# Nanobody variants against acylphosphatase

Target, acylphosphatase: MMSKAAAVRLSFGGRVQGVGFREFTRRQAADFNLAGYVKNMPDGSLQVVAEGQRPDILHFIENLMSGPPGAIVKTVDTQWIEPAGGYADFQIAY

Starting nanobody: QGQLVESGGGLVQPGGSLRLSCADAGDISDLNVHAWYRQAPGKERELVARITLSGFTYWADFVKGRFTISRDNAKSTLYLQMNSLKPEDTAMYYCARYDLNEGTGRVDEYWGQGTRVTVSA

The two are predicted to dock like this:
Amino acid sequence: MMSKAAAVRLSFGGRVQGVGFREFTRRQAADFNLAGYVKNMPDGSLQVVAEGQRPDILHFIENLMSGPPGAIVKTVDTQWIEPAGGYADFQIAY
Amino acid sequence: QGQLVESGGGLVQPGGSLRLSCADAGDISDLNVHAWYRQAPGKERELVARITLSGFTYWADFVKGRFTISRDNAKSTLYLQMNSLKPEDTAMYYCARYDLNEGTGRVDEYWGQGTRVTVSA
């Protein structure tokens, strides 16, 4: 039995805005065939929603922990959620 | 306390090879990333390569297939095989580890003291 689709909401804290993190995230999501979005939040955090296979999501989180060269990731809050099913690809949201 | 110890640096001629090692005896989380960085005199520290626990790798563009990153989990050791070395590869090389503590959400950074690589005729 193949695993069903999973979804996650991530919140990254630290120096995560203004450092190219949204584009980095979009590229990583594409490599893992994940759909969803990445968005800078007003409180300075970076929000990521990703849908796909759970193993791919876990590898995606691993890649995002170090971030792009200018980023400093101090926290990662992970919330597994029900897949919404409404994302055709992975986009930067505003 | 420093938990990462680099070794294997030295003086080598252009075109030569070196293998850097990074011993990492720390308590490593289930979600972690190891990386090699370098810093040339007067320059900012830059990423060379990273490898996740699952073995997924990422390379800086300047590597161009000349370096190989690997990990021996049983020995808690990270390696950087450097081939076809050029004078511009001269730098202090550092290993690093980023751990996610899943209970708290904190990402902890650990850095070694560095090992010097000099490439000159």
């Amino acid at each position: 039995m193949m695993s069903k689709a999973a979804a996650v909401r991530l919140s990254f804290g630290g120096r995560v805005q203004g450092v190219g993190f949204r584009e980095f995230t979009r590229r990583q999501a594409a490599d893992f065939n994940l759909a969803g979005y990445v968005k800078n939040m007003p409180d300075g955090s970076l929000q990521v929603v990703a849908e796909g296979q759970r193993p791919d999501i876990l590898h995606f989180i691993e890649n995002l922990m170090s971030g792009p060269p200018g980023a400093i990731v101090k926290t990662v809050d992970t919330q597994w959620i029900e897949p919404a099913g409404g994302y055709a690809d992975f986009q930067i949201a505003y | 306390q420093g938990q990462l110890v680099e070794s294997g640096g030295g003086l080598v001629q252009p075109g030569g090879s070196l293998r850097l090692s990074c011993a990492d005896a720390g308590d490593i989380s289930d979600l972690n990333v190891h990386a090699w960085y370098r810093q040339a005199p007067g320059k900012e520290r830059e990423l060379v390569a990273r490898i996740t626990l699952s073995g997924f790798t990422y390379w800086a563009d300047f590597v161009k297939g000349r370096f190989t990153i690997s990990r021996d989990n049983a020995k808690s050791t990270l390696y950087l095989q450097m081939n076809s070395l050029k004078p511009e590869d001269t730098a202090m090389y550092y290993c690093a580890r980023y751990d996610l503590n899943e209970g708290t959400g904190r990402v902890d950074e650990y850095w070694g003291q560095g090992t010097r690589v000099t490439v000159s005729a």

All structures and changes in binding were predicted by computer, not measured at the bench.

1. The first variant changed binder Ser54 to Arg and Phe56 to Val in CDR2 (numbering is sequential along each chain). Ser54 had hydrogen-bonded to target His59, and Phe56 had rested against target Phe32 and Asn63. Predicted binding was unchanged, so the starting design remained the current lead. Arg54 lay against His59, while the smaller valine only grazed the ring's former partners, suggesting that neither original contact was essential.

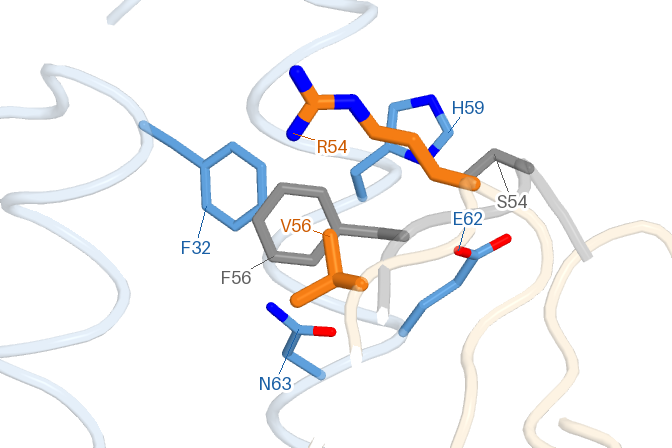
Ser54 to Arg and Phe56 to Val, with old side chains gray, new ones orange, and target Phe32, His59, Glu62 and Asn63 blue. Dashes in these pictures mark polar contacts in a single prediction; the description keeps to bonds found in a majority of the models.

2. Asp30 to Glu in CDR1 came with Tyr98 to Ile in CDR3. Asp30 had brushed target Glu62, and Tyr98 had packed against target Ser66. The variant ranked level with the current lead. Glu30 found no lasting partner and Ile98 scarcely reached target Met65 and Ser66, so the tyrosine's packing seemed dispensable.

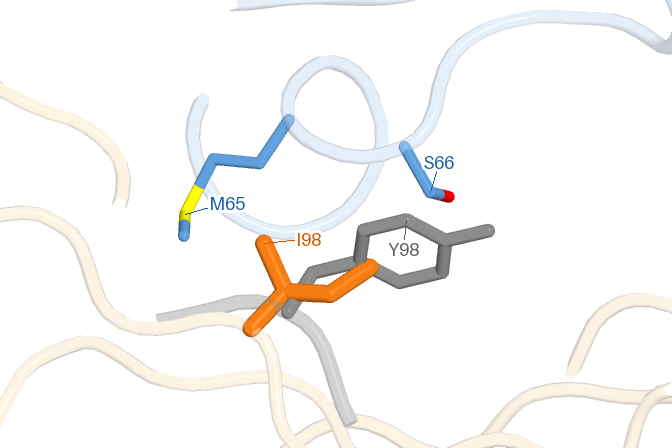
Tyr98 to Ile beside target Met65 and Ser66.

3. Asp30 to Ser was paired with Gly105 to Arg in CDR3. Asp30 had skimmed target Glu62, while Gly105 had shared a backbone hydrogen bond with target Val76. Predicted binding stayed about the same. Ser30 remained peripheral, and Arg105 kept the bond and leaned on target Asp77, though their opposite charges brought no evident benefit.

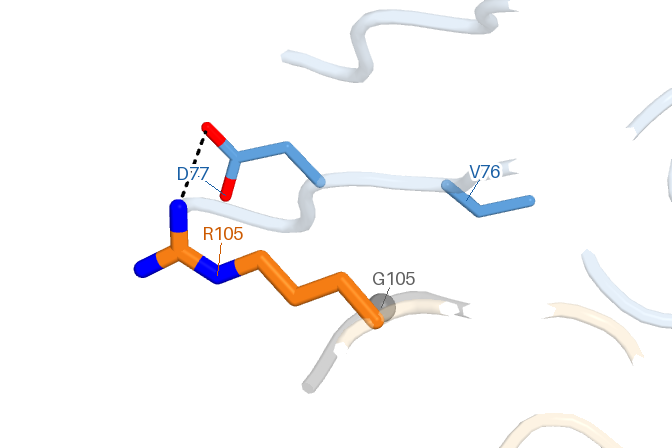
Gly105 to Arg with target Val76 and Asp77.

4. This variant combined Thr52 to Leu in CDR2 with Arg106 to Tyr in CDR3. Thr52 had sat against target Glu62, and Arg106 had lightly touched target Lys74 and Thr75. It ranked lower than the current lead. The binder could not be placed reliably, leaving no contacts to explain the result, although leucine may have crowded the target helix.

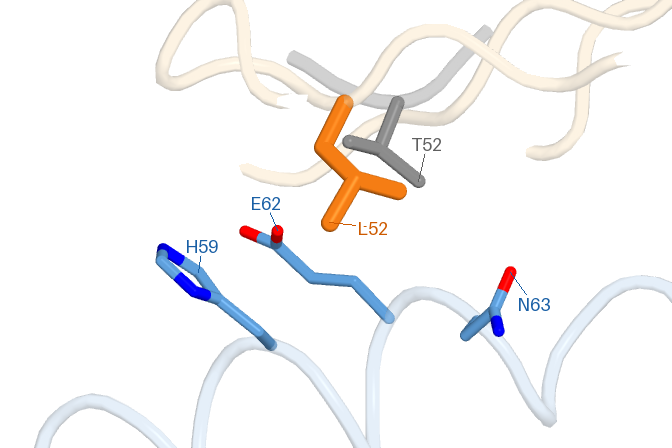
Thr52 to Leu near target His59, Glu62 and Asn63.

5. Leu100 to Tyr altered a CDR3 residue nestled against target Met65 and Val76. The ranking held steady. Tyrosine kept both contacts and hydrogen-bonded to the Val76 backbone, while binder Val107 traded target Thr75 for Met65. This hydrophobic patch apparently had room for a ring without needing one.

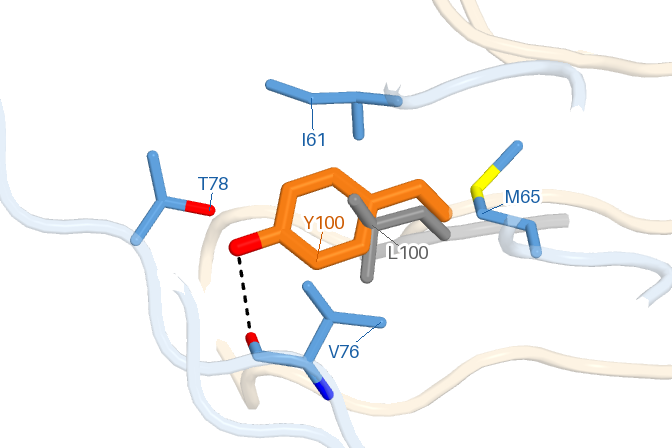
Leu100 to Tyr among target Ile61, Met65, Val76 and Thr78.

6. Tyr58 to Asn replaced a CDR2 residue that had only grazed target Gln28. Predicted binding improved, and this variant became the current lead. Asn58 hydrogen-bonded to target Ser66 and the backbone of target Gly67. The binder also shifted: its Val33 gained target Met65 and Ser66, and its framework Leu47 met target Pro69, while several contacts lapsed, including Phe56 with target Phe32. The short amide probably let the binder settle closer to this target loop.

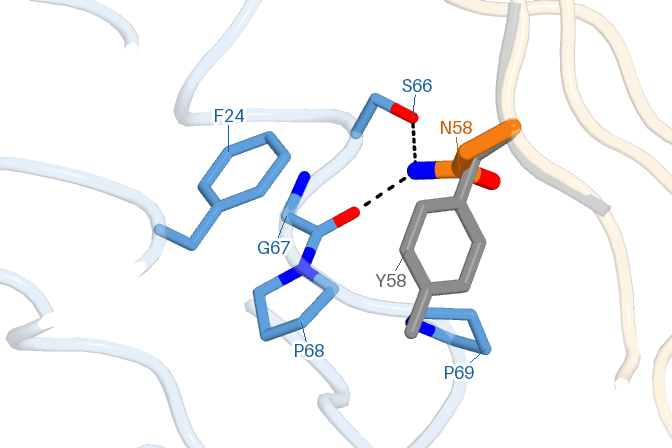
Tyr58 to Asn near target Ser66, Gly67 and Pro69, with the old binder laid onto the new pose.

7. Leu53 to Arg changed a CDR2 residue whose backbone had hydrogen-bonded to target Glu62. The mutation was predicted to boost binding and was carried forward. Arg53 made only faint contact with Glu62, so the contacts did not explain the gain. Longer-range attraction to the acidic side chain was one possibility.

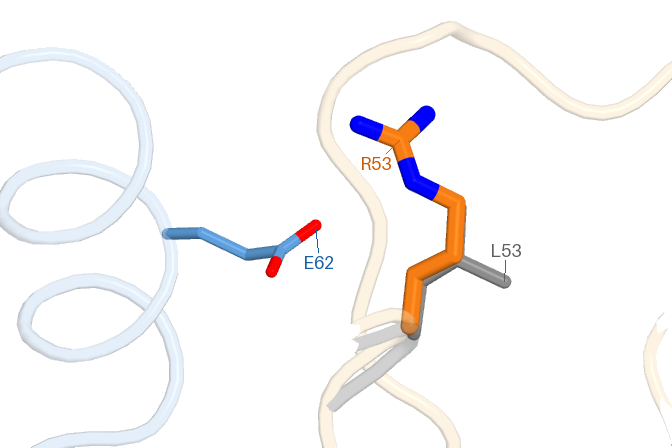
Leu53 to Arg beside target Glu62.

8. Val33 to Ile enlarged a CDR1 side chain lying against target Met65 and Ser66. Predicted binding was unchanged, and valine stayed. Isoleucine touched the same residues, its extra methyl group apparently adding little.

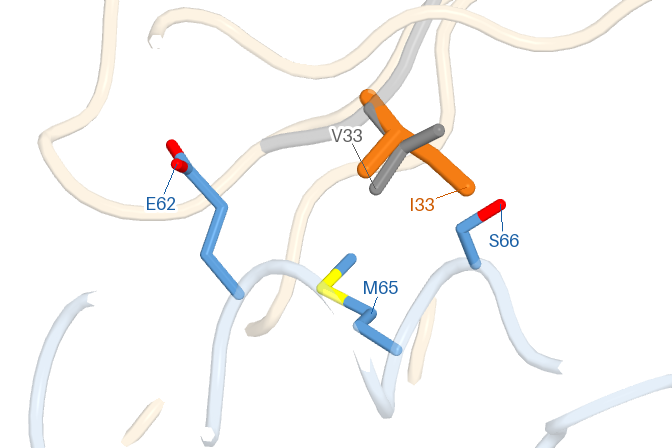
Val33 to Ile with target Glu62, Met65 and Ser66.

9. Phe56 to Tyr was combined with Tyr98 to Gln. In the current lead, Phe56 packed against target Phe24, Gln28 and Asn63, while Tyr98 merely brushed target Met65. The pair ranked lower. Tyr56 gained a hydrogen bond to Gln28 but lost Phe24, and Gln98 hardly reached target Met65 and Val73. Losing the aromatic contact may have mattered, but either mutation could have been responsible.

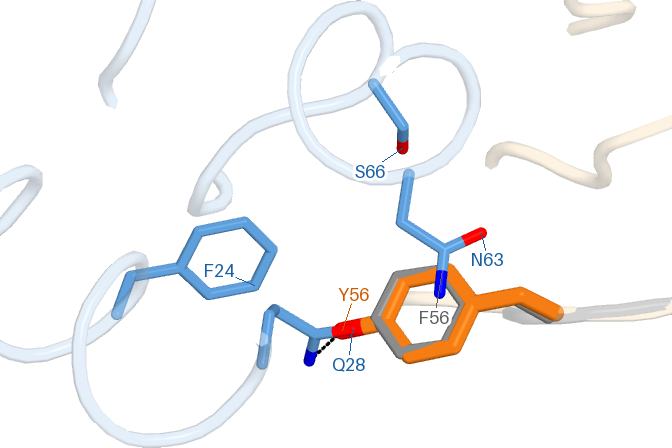
Phe56 to Tyr among target Phe24, Gln28, Asn63 and Ser66.

10. Arg50 to Ile in CDR2 accompanied Gly105 to Met. Arg50 had hydrogen-bonded to the backbones of target Ser66, Pro68 and Ala71, and Gly105 to that of target Val76. Predicted binding was sharply reduced. No dependable binding arrangement emerged. An isoleucine side chain cannot donate hydrogen bonds to backbone carbonyls, a plausible cause, though methionine's share was unknown.

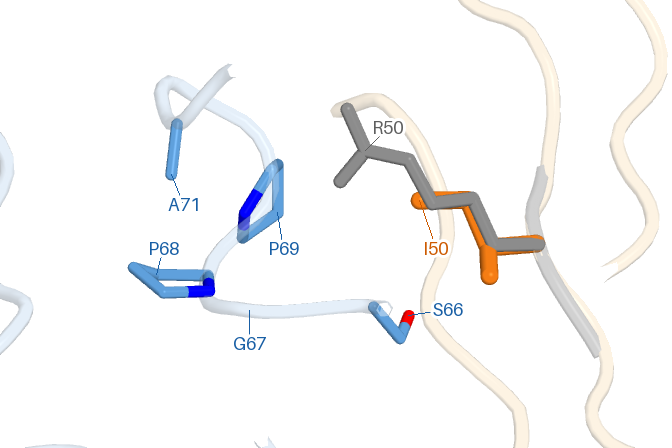
Arg50 to Ile near target Ser66, Pro68 and Ala71, with the variant laid onto the earlier design's pose.

11. Gly105 to Ile was made alone, at the residue paired with the backbone of target Val76. This variant ranked far lower than the current lead. Its placement was too uncertain to show contacts. Since arginine had been tolerated in the starting design, size alone seemed an incomplete explanation; branching next to the backbone may have disturbed pairing with the target strand.

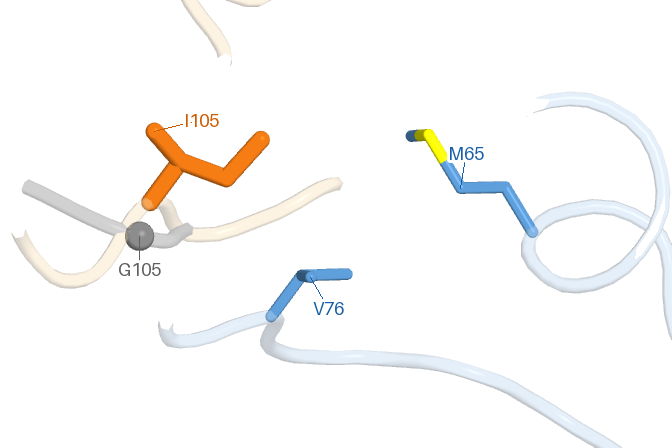
Gly105 to Ile near target Met65 and Val76.

12. Tyr98 to Leu and Arg106 to Tyr replaced residues with only glancing contacts, the first with target Met65 and the second with target Lys74 and Thr75. The variant ranked alongside the current lead and was not kept. Leu98 stayed marginal, while Tyr106 settled against Thr75. Tolerance of Tyr106 here pointed toward Leu52 as the problem in variant 4, although the backgrounds differed.

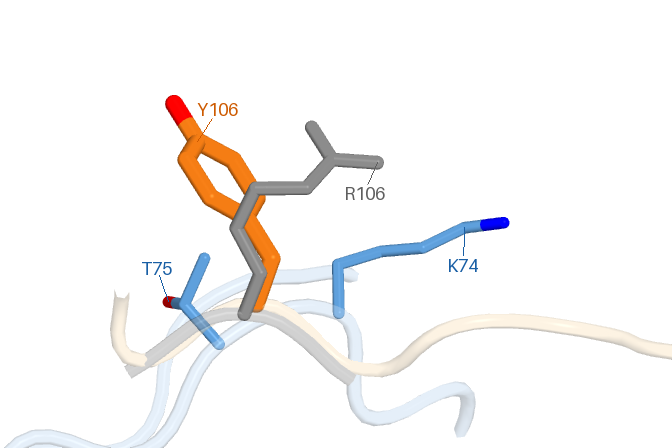
Arg106 to Tyr beside target Lys74 and Thr75.

13. Ser29 to Ala in CDR1 came with Gly105 to Ser. Ser29 had no stable target partner, and Gly105 had its backbone bond to target Val76. Ranking higher, this variant became the current lead. Ala29 remained out of contact and Ser105 preserved the bond. In CDR1, Leu31 gained packing against target Ile61 and Met65, and the Asn32 backbone bonded to target Glu62. A subtle loop adjustment may have helped, but neither mutation could be credited alone.

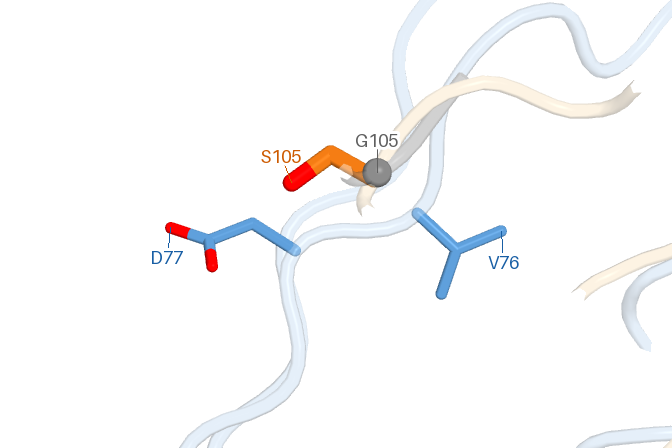
Gly105 to Ser with target Val76 and Asp77.

14. Thr52 to Ser was paired with Phe56 to Tyr. Thr52 had contacted target Glu62 and Asn63, and Phe56 had lain against target Phe24, Gln28 and Asn63. Together they were predicted to diminish binding. Ser52 kept Glu62 and hydrogen-bonded to Asn63, while Tyr56 again lost Phe24. The parallel with variant 9 suggested that the added hydroxyl drew the ring from a useful hydrophobic contact, though Tyr56 was never tested alone.

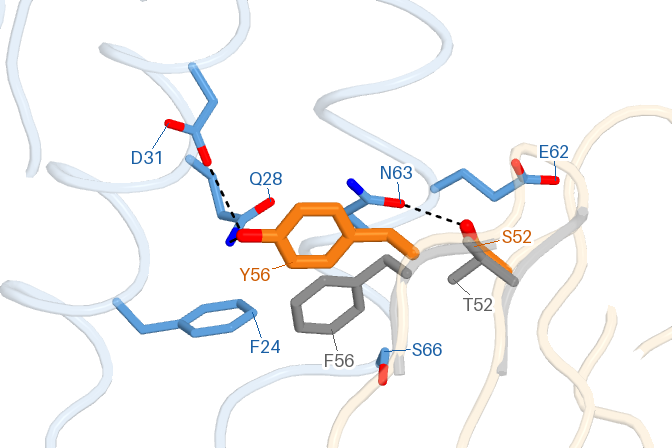
Phe56 to Tyr and Thr52 to Ser near target Phe24, Gln28, Glu62 and Asn63.

15. Asn58 to His replaced the amide that hydrogen-bonded to target Ser66 and Gly67 and rested on target Pro69. Predicted binding fell steeply. His58 made no sustained target contact, and the binder moved, its Arg50 meeting target Phe24 while its Leu31 and Val33 left target Met65. Like the original tyrosine, histidine probably could not match asparagine's fit against the loop.

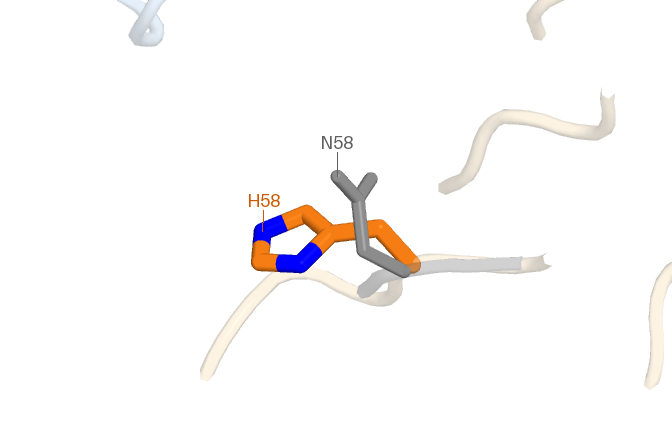
Asn58 to His, with the old binder laid onto the new pose.

16. Glu102 to Gln and Ser105 to Asp both lay in CDR3. Glu102 had formed a salt bridge with target Arg54, and Ser105 had paired with the backbone of target Val76. The variant ranked below the current lead. Gln102 lost the bridge, while Asp105 kept the backbone bond but placed a negative charge close to target Asp77. Lost attraction, new repulsion or both could have accounted for the decline.

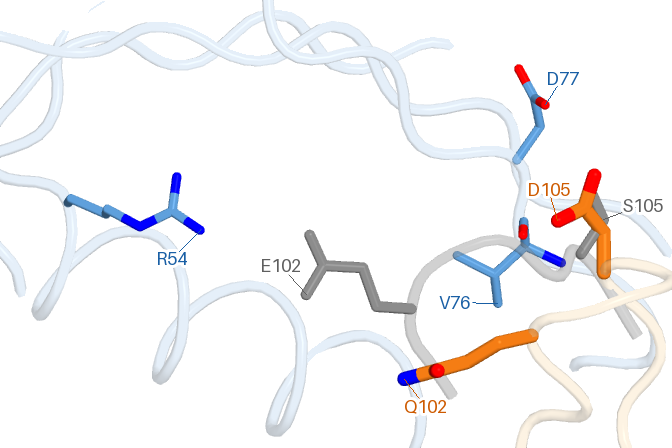
Ser105 to Asp and Glu102 to Gln with target Arg54, Val76 and Asp77.

17. Asn32 to Ser in CDR1 was combined with Tyr98 to Phe. The Asn32 backbone had bonded to target Glu62, and Tyr98 had skimmed target Met65. Predicted binding improved, and both mutations were kept. Their own contacts stayed the same and offered no clear explanation. Elsewhere, binder Ser105 gained a further hydrogen bond to the backbone of target Val76, perhaps outweighing the packing lost by Leu31 on target Met65 and Val107 on target Thr75.

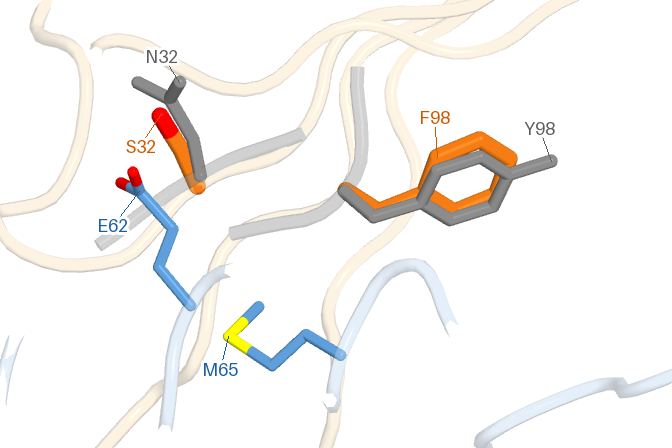
Asn32 to Ser and Tyr98 to Phe beside target Glu62 and Met65.

Variant 17 was the best overall and ranked far higher than the start, with a confidently predicted interface. It carried Ser29 to Ala, Asn32 to Ser, Leu53 to Arg, Tyr58 to Asn, Tyr98 to Phe and Gly105 to Ser.

Final nanobody: QGQLVESGGGLVQPGGSLRLSCADAGDIADLSVHAWYRQAPGKERELVARITRSGFTNWADFVKGRFTISRDNAKSTLYLQMNSLKPEDTAMYYCARFDLNEGTSRVDEYWGQGTRVTVSA

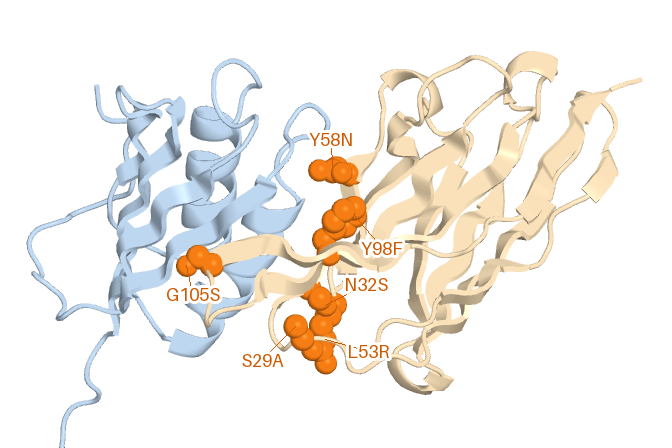
The final complex, with the target pale blue, the binder pale orange and side chains that differ from the start as orange spheres.

The predictions favored hydrogen-bond donors facing the target stretch from Ser66 to Ala71, supplied by binder Arg50 and the compact Asn58. Along the target helices, they favored hydrophobic side chains, with Phe56 against target Phe24 and Val33 and Leu100 against target Met65. Binder Ser32, Thr52 and Arg53 surrounded target Glu62, with arginine preferred to leucine at 53. The backbones of binder Ser105 and Val107 paired with the target strand at Val76 and Lys74, while the small, polar Ser105 also bonded to target Asp77 and binder Glu109 formed a salt bridge with Lys74.

The clearest things to avoid were tyrosine or histidine at binder position 58 and isoleucine at 105. Paired mutations argued less firmly against Leu52, Tyr56, Met105 or Asp105, and against removing Arg50 or Glu102. Extra bulk at binder positions 33 and 100 was tolerated but brought no predicted gain.